The target is a putative phosphoglycerate mutase from Actinomycetota.

Target sequence: MTTLFVEADGGSRGNPGIAGSGALVRNEAGQILATKATPLGKASNNVAEYTGLIEGLRLARDLDSEAFVEVKLDSKLVVEQMSGRWKIKHEDMKRLAAEASTILPPTQVRYTWIPRKDNGDADALSNEAMDASAAGTEWDPSRSRIRPVG

Starting minibinder sequence: QYTARDQRLLRRAAYQFVTPEEWKELSRRARSYEELFELLRAQLSPENLAAFLAEFDAEEEAEEEQ

This is the structural model for those sequences.
Amino acid sequence: MTTLFVEADGGSRGNPGIAGSGALVRNEAGQILATKATPLGKASNNVAEYTGLIEGLRLARDLDSEAFVEVKLDSKLVVEQMSGRWKIKHEDMKRLAAEASTILPPTQVRYTWIPRKDNGDADALSNEAMDASAAGTEWDPSRSRIRPVG
Amino acid sequence: QYTARDQRLLRRAAYQFVTPEEWKELSRRARSYEELFELLRAQLSPENLAAFLAEFDAEEEAEEEQ
């Protein structure tokens, strides 16, 4: 069974503020297969982080719906909530977590926390998304600093 | 049918009792946390299961009192 790796991040300038999310998928060799940056207008940081997760899972599903997916996030809150360790109380987070849980069969996905220094490509995509959000423009993947192979 | 509390219980059990390597292999046979837990229940000692359940219930009760 193939393994795909999702890296995701989200951020806002203010909380809530100008927001965006970034996600990418790697193969086992570490090659980036797909990327997504999503401008969010005004949103909270946690909404942006969960949106990055959702976009990353969609990218992975669209690449290979039979792959085992390891999700790497620098948000302790999202990892702990998606792994069941922490209860989700905020209604926006409940809705987004439920959406994330429906993209692939639940046991086909495993969540792992990583330090921020190891999530730099997803962070860069989230910054591109925030820049687009601030400018009122769409994200242009052809101008992204984070590029898939081929 | 499983409640939201049951879903948290099942997910926590998976992360506590299943290694990453085992999880990848078991995901071929169990597509839900319910199915995964049923495979695990057969392998866990009654003592370990009871301790896990007691700890989970205690944490849930503490959160409800806030």
């Amino acid at each position: 069974m193939t393994t795909l790796f999702v890296e995701a991040d989200g951020g806002s300038r203010g909380n809530p503020g100008i927001a965006g999310s970034g996600a990418l998928v790697r193969n086992e060799a570490g090659q980036i297969l797909a990327t997504k940056a999503t401008p969010l207008g005004k949103a909270s940081n946690n909404v942006a982080e969960y949106t990055g997760l959702i976009e990353g899972l969609r990218l992975a599903r669209d690449l290979d719906s039979e792959a085992f997916v390891e999700v790497k996030l620098d948000s302790k809150l999202v990892v702990e909530q998606m792994s069941g360790r922490w209860k989700i109380k905020h209604e926006d987070m409940k809705r987004l977590a439920a959406e994330a849980s429906t993209i692939l069969p639940p046991t086909q996905v495993r969540y792992t926390w990583i330090p921020r220094k190891d999530n730099g490509d997803a962070d860069a995509l989230s910054n591109e998304a925030m820049d687009a959000s601030a400018a009122g423009t769409e994200w242009d993947p052809s101008r992204s600093r984070i590029r898939p192979v081929g | 049918q499983y409640t939201a509390r049951d879903q948290r219980l099942l997910r926590r059990a998976a992360y506590q009792f299943v290694t990453p390597e085992e999880w990848k292999e078991l995901s071929r046979r169990a597509r839900s946390y319910e199915e995964l837990f049923e495979l695990l229940r057969a392998q866990l000692s009654p003592e370990n299961l009871a301790a896990f359940l007691a700890e989970f219930d205690a944490e849930e009760e503490a959160e409800e009192e806030q």

Every structure and binding change described here is a computer prediction rather than an experimental observation.

## Isoleucine at 8

What happens with R8I, in the binder's first helix? Computed binding goes down sharply against the parent sequence, meaning the best design so far. R8 rests against the target's K87 even though both are positively charged, and with isoleucine there is no reliable model of the complex. Removing the like charge might seem helpful, but a short, branched side chain may lack arginine's reach.

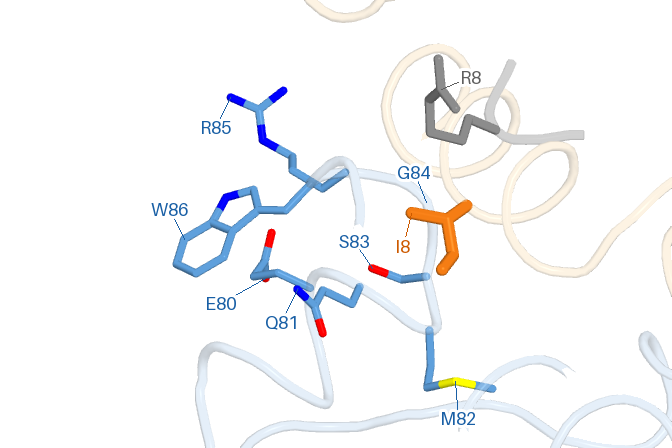
R8I overlaid on the parent's pose near target G84 and R85, with the old side chain gray, the new one orange and target residues blue. Dashes in these pictures mark polar contacts in a single prediction; the text goes by what most predictions agree on, which may be fewer bonds.

## Tryptophan at 8, glutamine at 20

How does R8W fare together with P20Q, in the second helix? The pair is predicted to be very damaging. In the parent, R8 touches target K87 and P20 lies against target R110, whereas the variant has no dependable placement. Either the bulky ring or the loss of proline's compact, rigid surface could be responsible.

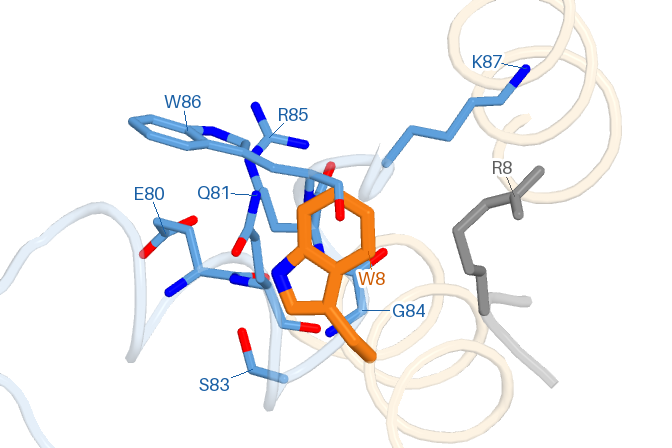
R8W laid onto the parent's pose beside target G84, R85 and K87.

## Tyrosine at 31

What about R31Y, in the loop after the binder's second helix? Computed binding falls steeply. R31 lies along target P105 and hydrogen-bonds to Q108, but with tyrosine the binder's position becomes uncertain. A stiff ring probably cannot imitate a flexible chain with a polar tip.

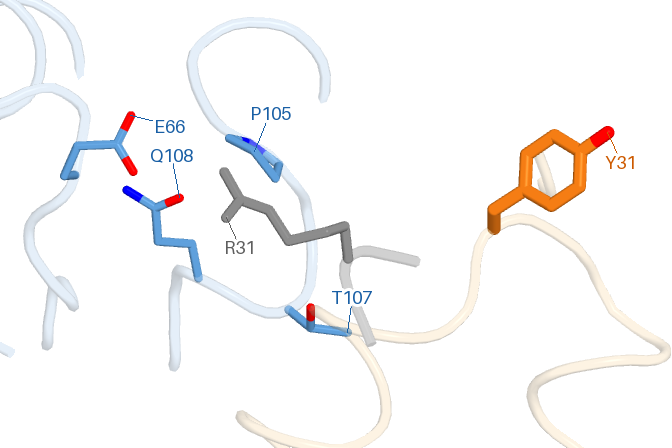
R31Y superimposed on the parent's pose, with target P105, T107 and Q108.

## Asparagine at 31

Does the small, polar side chain of R31N behave differently? This swap is also predicted to be highly damaging, and no convincing complex emerges. Asparagine can donate hydrogen bonds, but is probably too short to cover target P105 and reach Q108. Like tyrosine, it also gives up the positive charge.

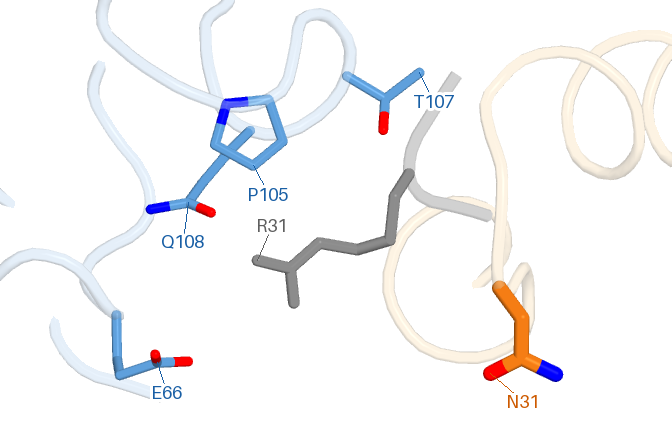
R31N placed on the parent's pose near target P105 and Q108.

## Alanine at 18, glycine at 63

What comes of V18A, in the binder's first loop, with E63G, in its fourth helix? Computed binding goes up, and both swaps enter the parent sequence. Position 18 only grazes target R110 before and after. E63 forms a salt bridge with target K87, which glycine hardly contacts. These contacts do not explain the gain, and neither swap can be credited alone.

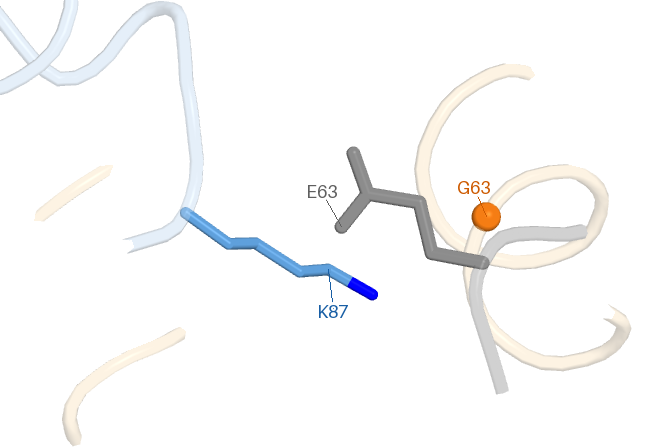
E63G next to target K87.

## Arginine at 24

How much does K24R, in the second helix, change matters? It sends computed binding far down, leaving no trustworthy pose. K24 nestles against the target's M1 and F68, hydrogen-bonds to the M1 backbone and to T3, and forms a salt bridge with E28. Arginine keeps the charge, so the likely difficulty is fitting its broad, flat tip where lysine's small amino group sits.

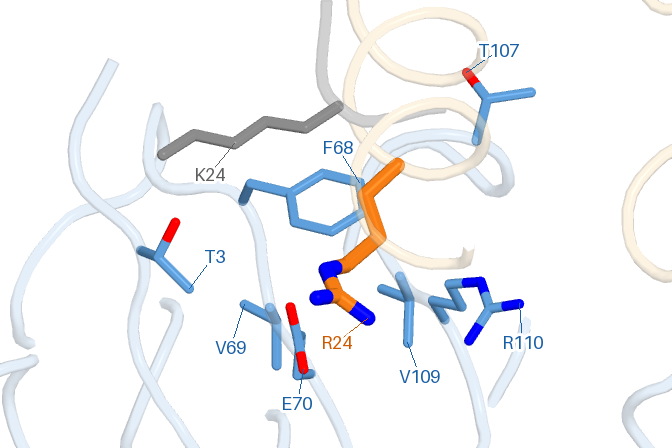
K24R overlaid on the parent's pose among target T3, F68 and E70.

## Tryptophan at 33

What does Y33W do in the binder's third helix? It is predicted to be damaging, so the parent stays. Tryptophan lies against target P106 and T107 just as tyrosine does. Nearby, however, binder S27 loses touch with T107 and binder R31 with P105. The larger ring may keep its own contacts by displacing its neighbours.

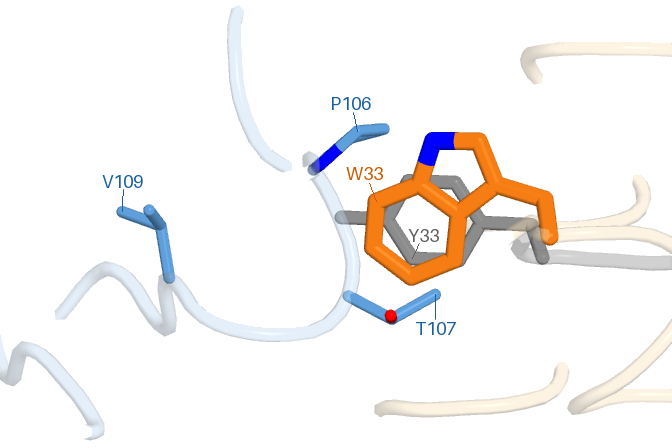
Y33W against target P106 and T107.

## Tyrosines at 8 and 23

Where does R8Y lead when combined with W23Y, in the second helix? To a large drop in computed binding, with no reliable complex. In the parent, R8 meets target G84 and K87, while W23 rests on F68 and R110 and hydrogen-bonds to the T107 backbone. Tyrosine at 23 offers a smaller ring and a differently placed donor, but this design cannot separate the two swaps.

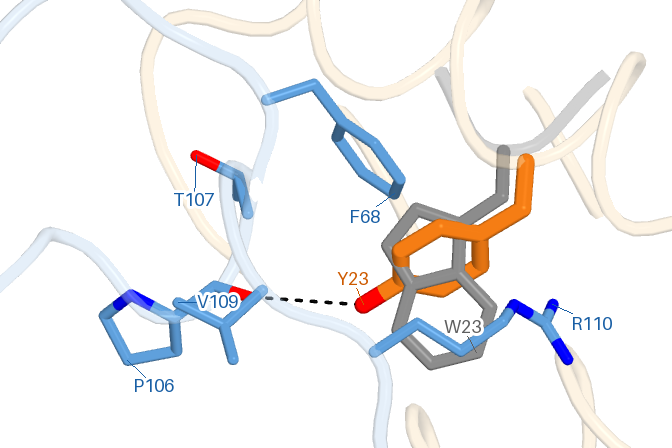
W23Y beside target F68, T107 and R110.

## Glutamine at 32

And S32Q, in the loop before the third helix? It is predicted to be advantageous and joins V18A and E63G in the parent sequence. Serine only brushes target T107, whereas the longer glutamine settles against P106. Binder R31 also gains hydrogen bonds from its backbone to T107, including to that residue's own backbone. The added reach appears to seat the whole loop more closely.

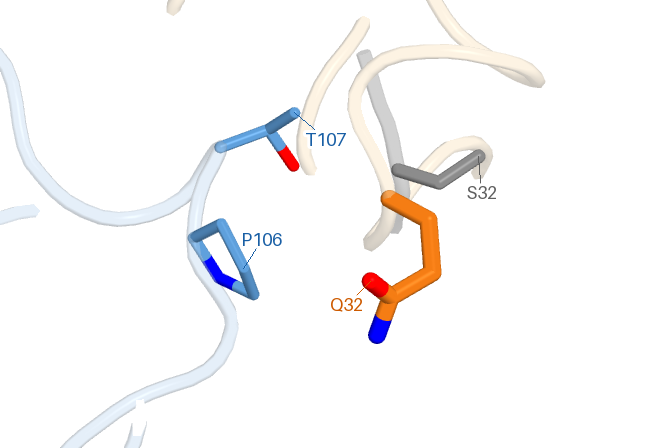
S32Q near target P106 and T107.

## Glutamine at 11, serine at 30

What follows from R11Q, in the first helix, plus A30S, in the loop after the second? Computed binding goes down a long way. R11 lies across target S83 and G84 and hydrogen-bonds to S101 and the M82 backbone; the shorter glutamine keeps only the S83 contact. A30's backbone bonds to target T107, but serine makes no lasting contact. Binder Q32 also leaves P106, and R31 loses its bond to the T107 backbone.

Binder Y15 gains a hydrogen bond to S83, and binder K24 and E60 form salt bridges with target E28 and K87. These apparently cannot make up for the losses, to which either swap may contribute.

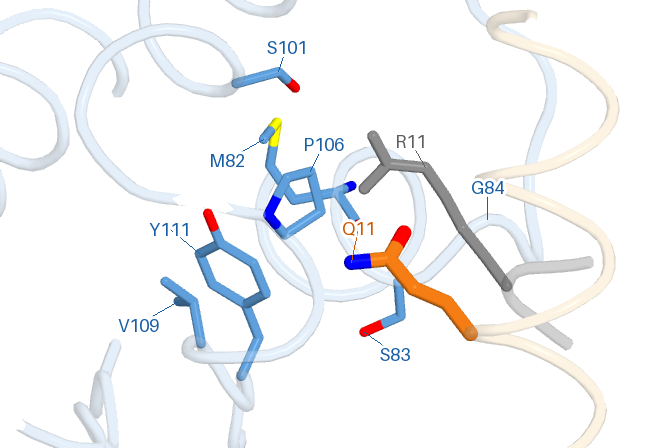
R11Q with target M82, S83, G84 and S101.

## Leucine at 33, aspartate at 60

How do Y33L and the fourth-helix swap E60D work together? The prediction is that they are severely damaging. Aspartate gains a salt bridge and a backbone hydrogen bond with target K87, which E60 scarcely reaches. Leucine, though, keeps only P106 of tyrosine's contacts with target P106 and T107, and binder R31 loses P105 and its backbone bonds to T107. Loosening around this loop plausibly outweighs the new charge pair, though neither swap is isolated.

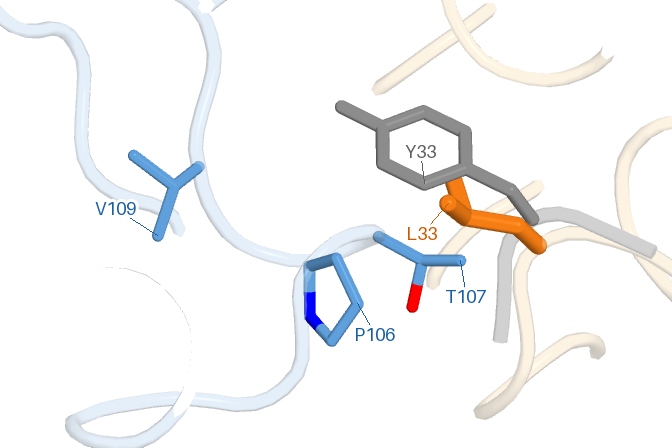
Y33L next to target P106 and T107.

## Glutamate at 24

What if K24E reverses a charge on the second helix? Computed binding drops heavily, and the binder has no dependable position. Glutamate cannot donate lysine's hydrogen bonds to target T3 and the M1 backbone, and it offers a shorter chain to F68. Taken with K24R, this suggests that the site needs lysine's shape as well as its chemistry.

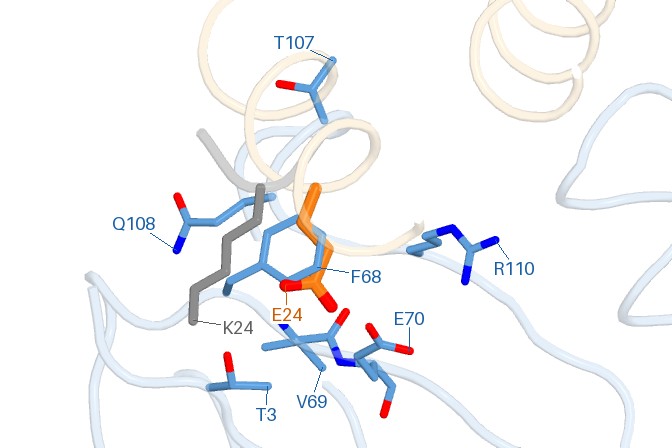
K24E laid onto the parent's pose near target T3, F68 and E70.

## Lysine at 8

What is the effect of R8K, which keeps the charge? It is predicted to be strongly damaging. Where arginine lies against target G84 and K87, lysine hardly reaches either. Binder R11 also loses its hydrogen bond to target S101, and binder R31 its bond to the T107 backbone. Positive charge is evidently not enough, and arginine's long, flat-ended shape may help position the whole binder.

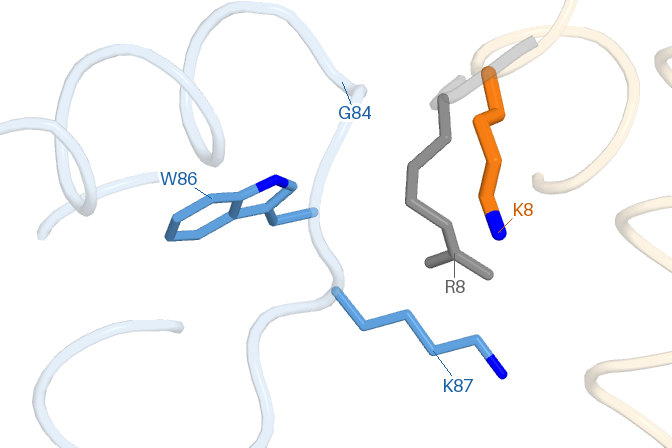
R8K beside target G84 and K87.

## Glutamine at 15, glutamate at 27

What do Y15Q and S27E bring, in the first and second helices? A steep fall in computed binding, with no credible pose. Y15 spans target S83 and R110 and hydrogen-bonds to the Y111 backbone, while little S27 fits against F68 and T107. Losing the ring or crowding a charge against F68 could each account for the result.

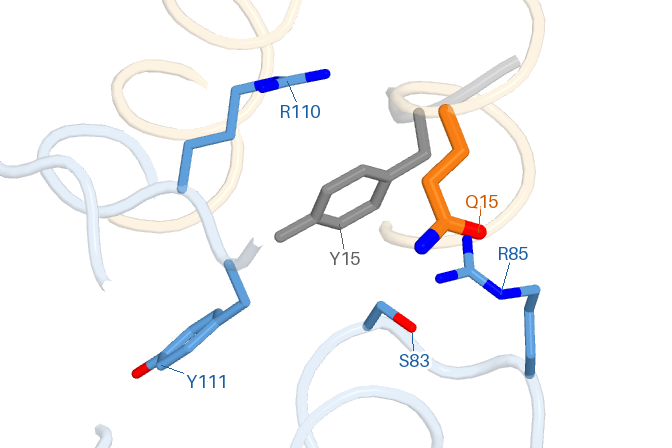
Y15Q overlaid on the parent's pose, with target S83, R110 and Y111.

## Arginine at 60

How does the binder respond to E60R, in its fourth helix? Computed binding goes down greatly, and the complex becomes uncertain. E60 makes only glancing contact with target K87, so lost contacts explain little. Perhaps another positive charge is unwelcome near K87, which already has binder R8 beside it.

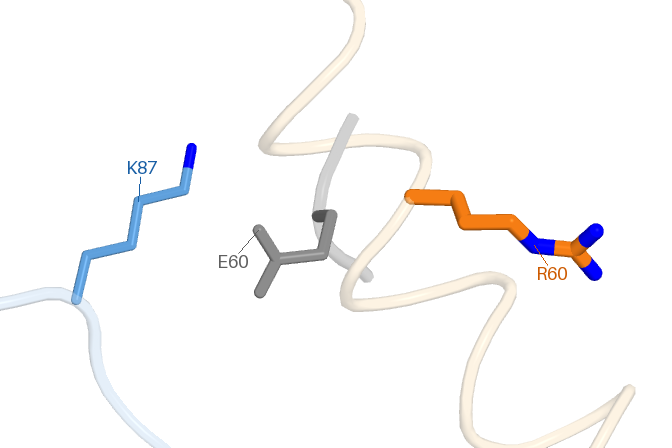
E60R superimposed on the parent's pose near target K87.

## Isoleucine at 11

What does R11I do to the first helix's fit? The swap is predicted to be very damaging and yields no reliable placement. Isoleucine's side chain cannot make R11's hydrogen bonds to target S101 and the M82 backbone. Those bonds also vanish in the design containing R11Q, which suggests that this position needs both length and hydrogen-bond donors.

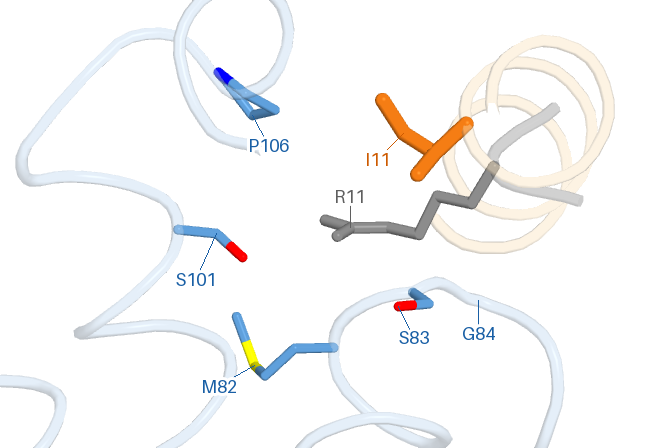
R11I among target M82, S83, G84 and S101.

## Tyrosine at 8

What happens when R8Y is made alone? Computed binding again falls sharply, with no convincing pose to replace R8's fit against target G84 and K87. Isoleucine, lysine and tyrosine have now each been tried singly here, and all point to a need for arginine itself. This swap could also explain the earlier loss with W23Y, leaving the effect of tyrosine at 23 unknown.

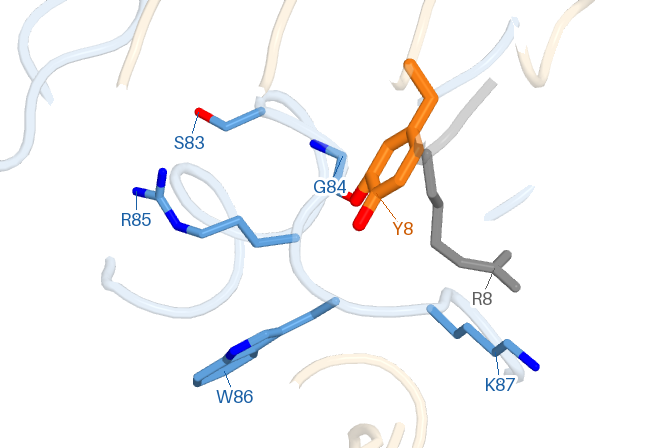
R8Y beside target G84, R85 and K87.

## Histidine at 12, aspartate at 20

How about R12H with P20D, in the first and second helices? Together they are predicted to be highly damaging, and the binder's placement is unresolved. R12 stretches along target G84 and R85, and P20 rests on R110. Histidine is shorter than arginine, and aspartate trades proline's nonpolar ring for a charge. Aspartate might seem a natural partner for R110, but its own effect is hidden within the pair.

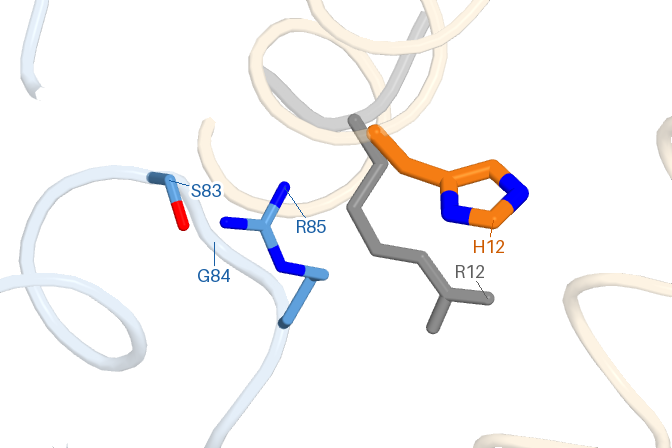
R12H laid onto the parent's pose near target S83, G84 and R85.

## What the target wants

The best design overall carries V18A, S32Q and E63G. Its computed binding is far above that of the starting sequence, and its interface is modelled with confidence.

Final sequence: QYTARDQRLLRRAAYQFATPEEWKELSRRARQYEELFELLRAQLSPENLAAFLAEFDAEEEAGEEQ

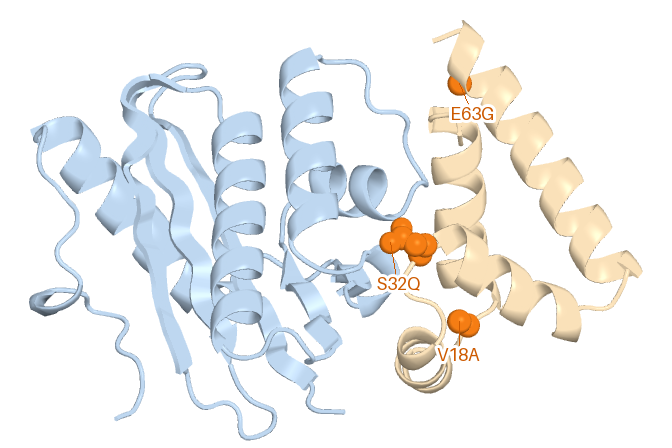
The final complex, with the target pale blue, the binder pale orange and the side chains that differ from the start shown as orange spheres.

Along the binder's first helix, the predictions favor arginine at 8, against target G84 and K87, and at 11, donating hydrogen bonds to M82 and S101. On the second helix they favor lysine at 24, fitted among target M1, T3 and F68. Binder R12, Y15, P20, W23, S27 and A30 supply further packing and backbone hydrogen bonds. They are sensible to keep, although each was changed only alongside another residue.

Around the target's P105 to T107, the predictions favor a closely seated binder loop: arginine at 31, glutamine at 32 to reach P106, and tyrosine rather than the larger tryptophan at 33. Alanine at 18 and glycine at 63 are favored as a pair, for reasons the contacts leave open.

The predictions argue against exchanging arginine and lysine at 8 or 24, putting a positive charge at 60, and disturbing the loop's hold on T107. Extra salt bridges to target K87 do not rescue computed binding in designs that lose that hold.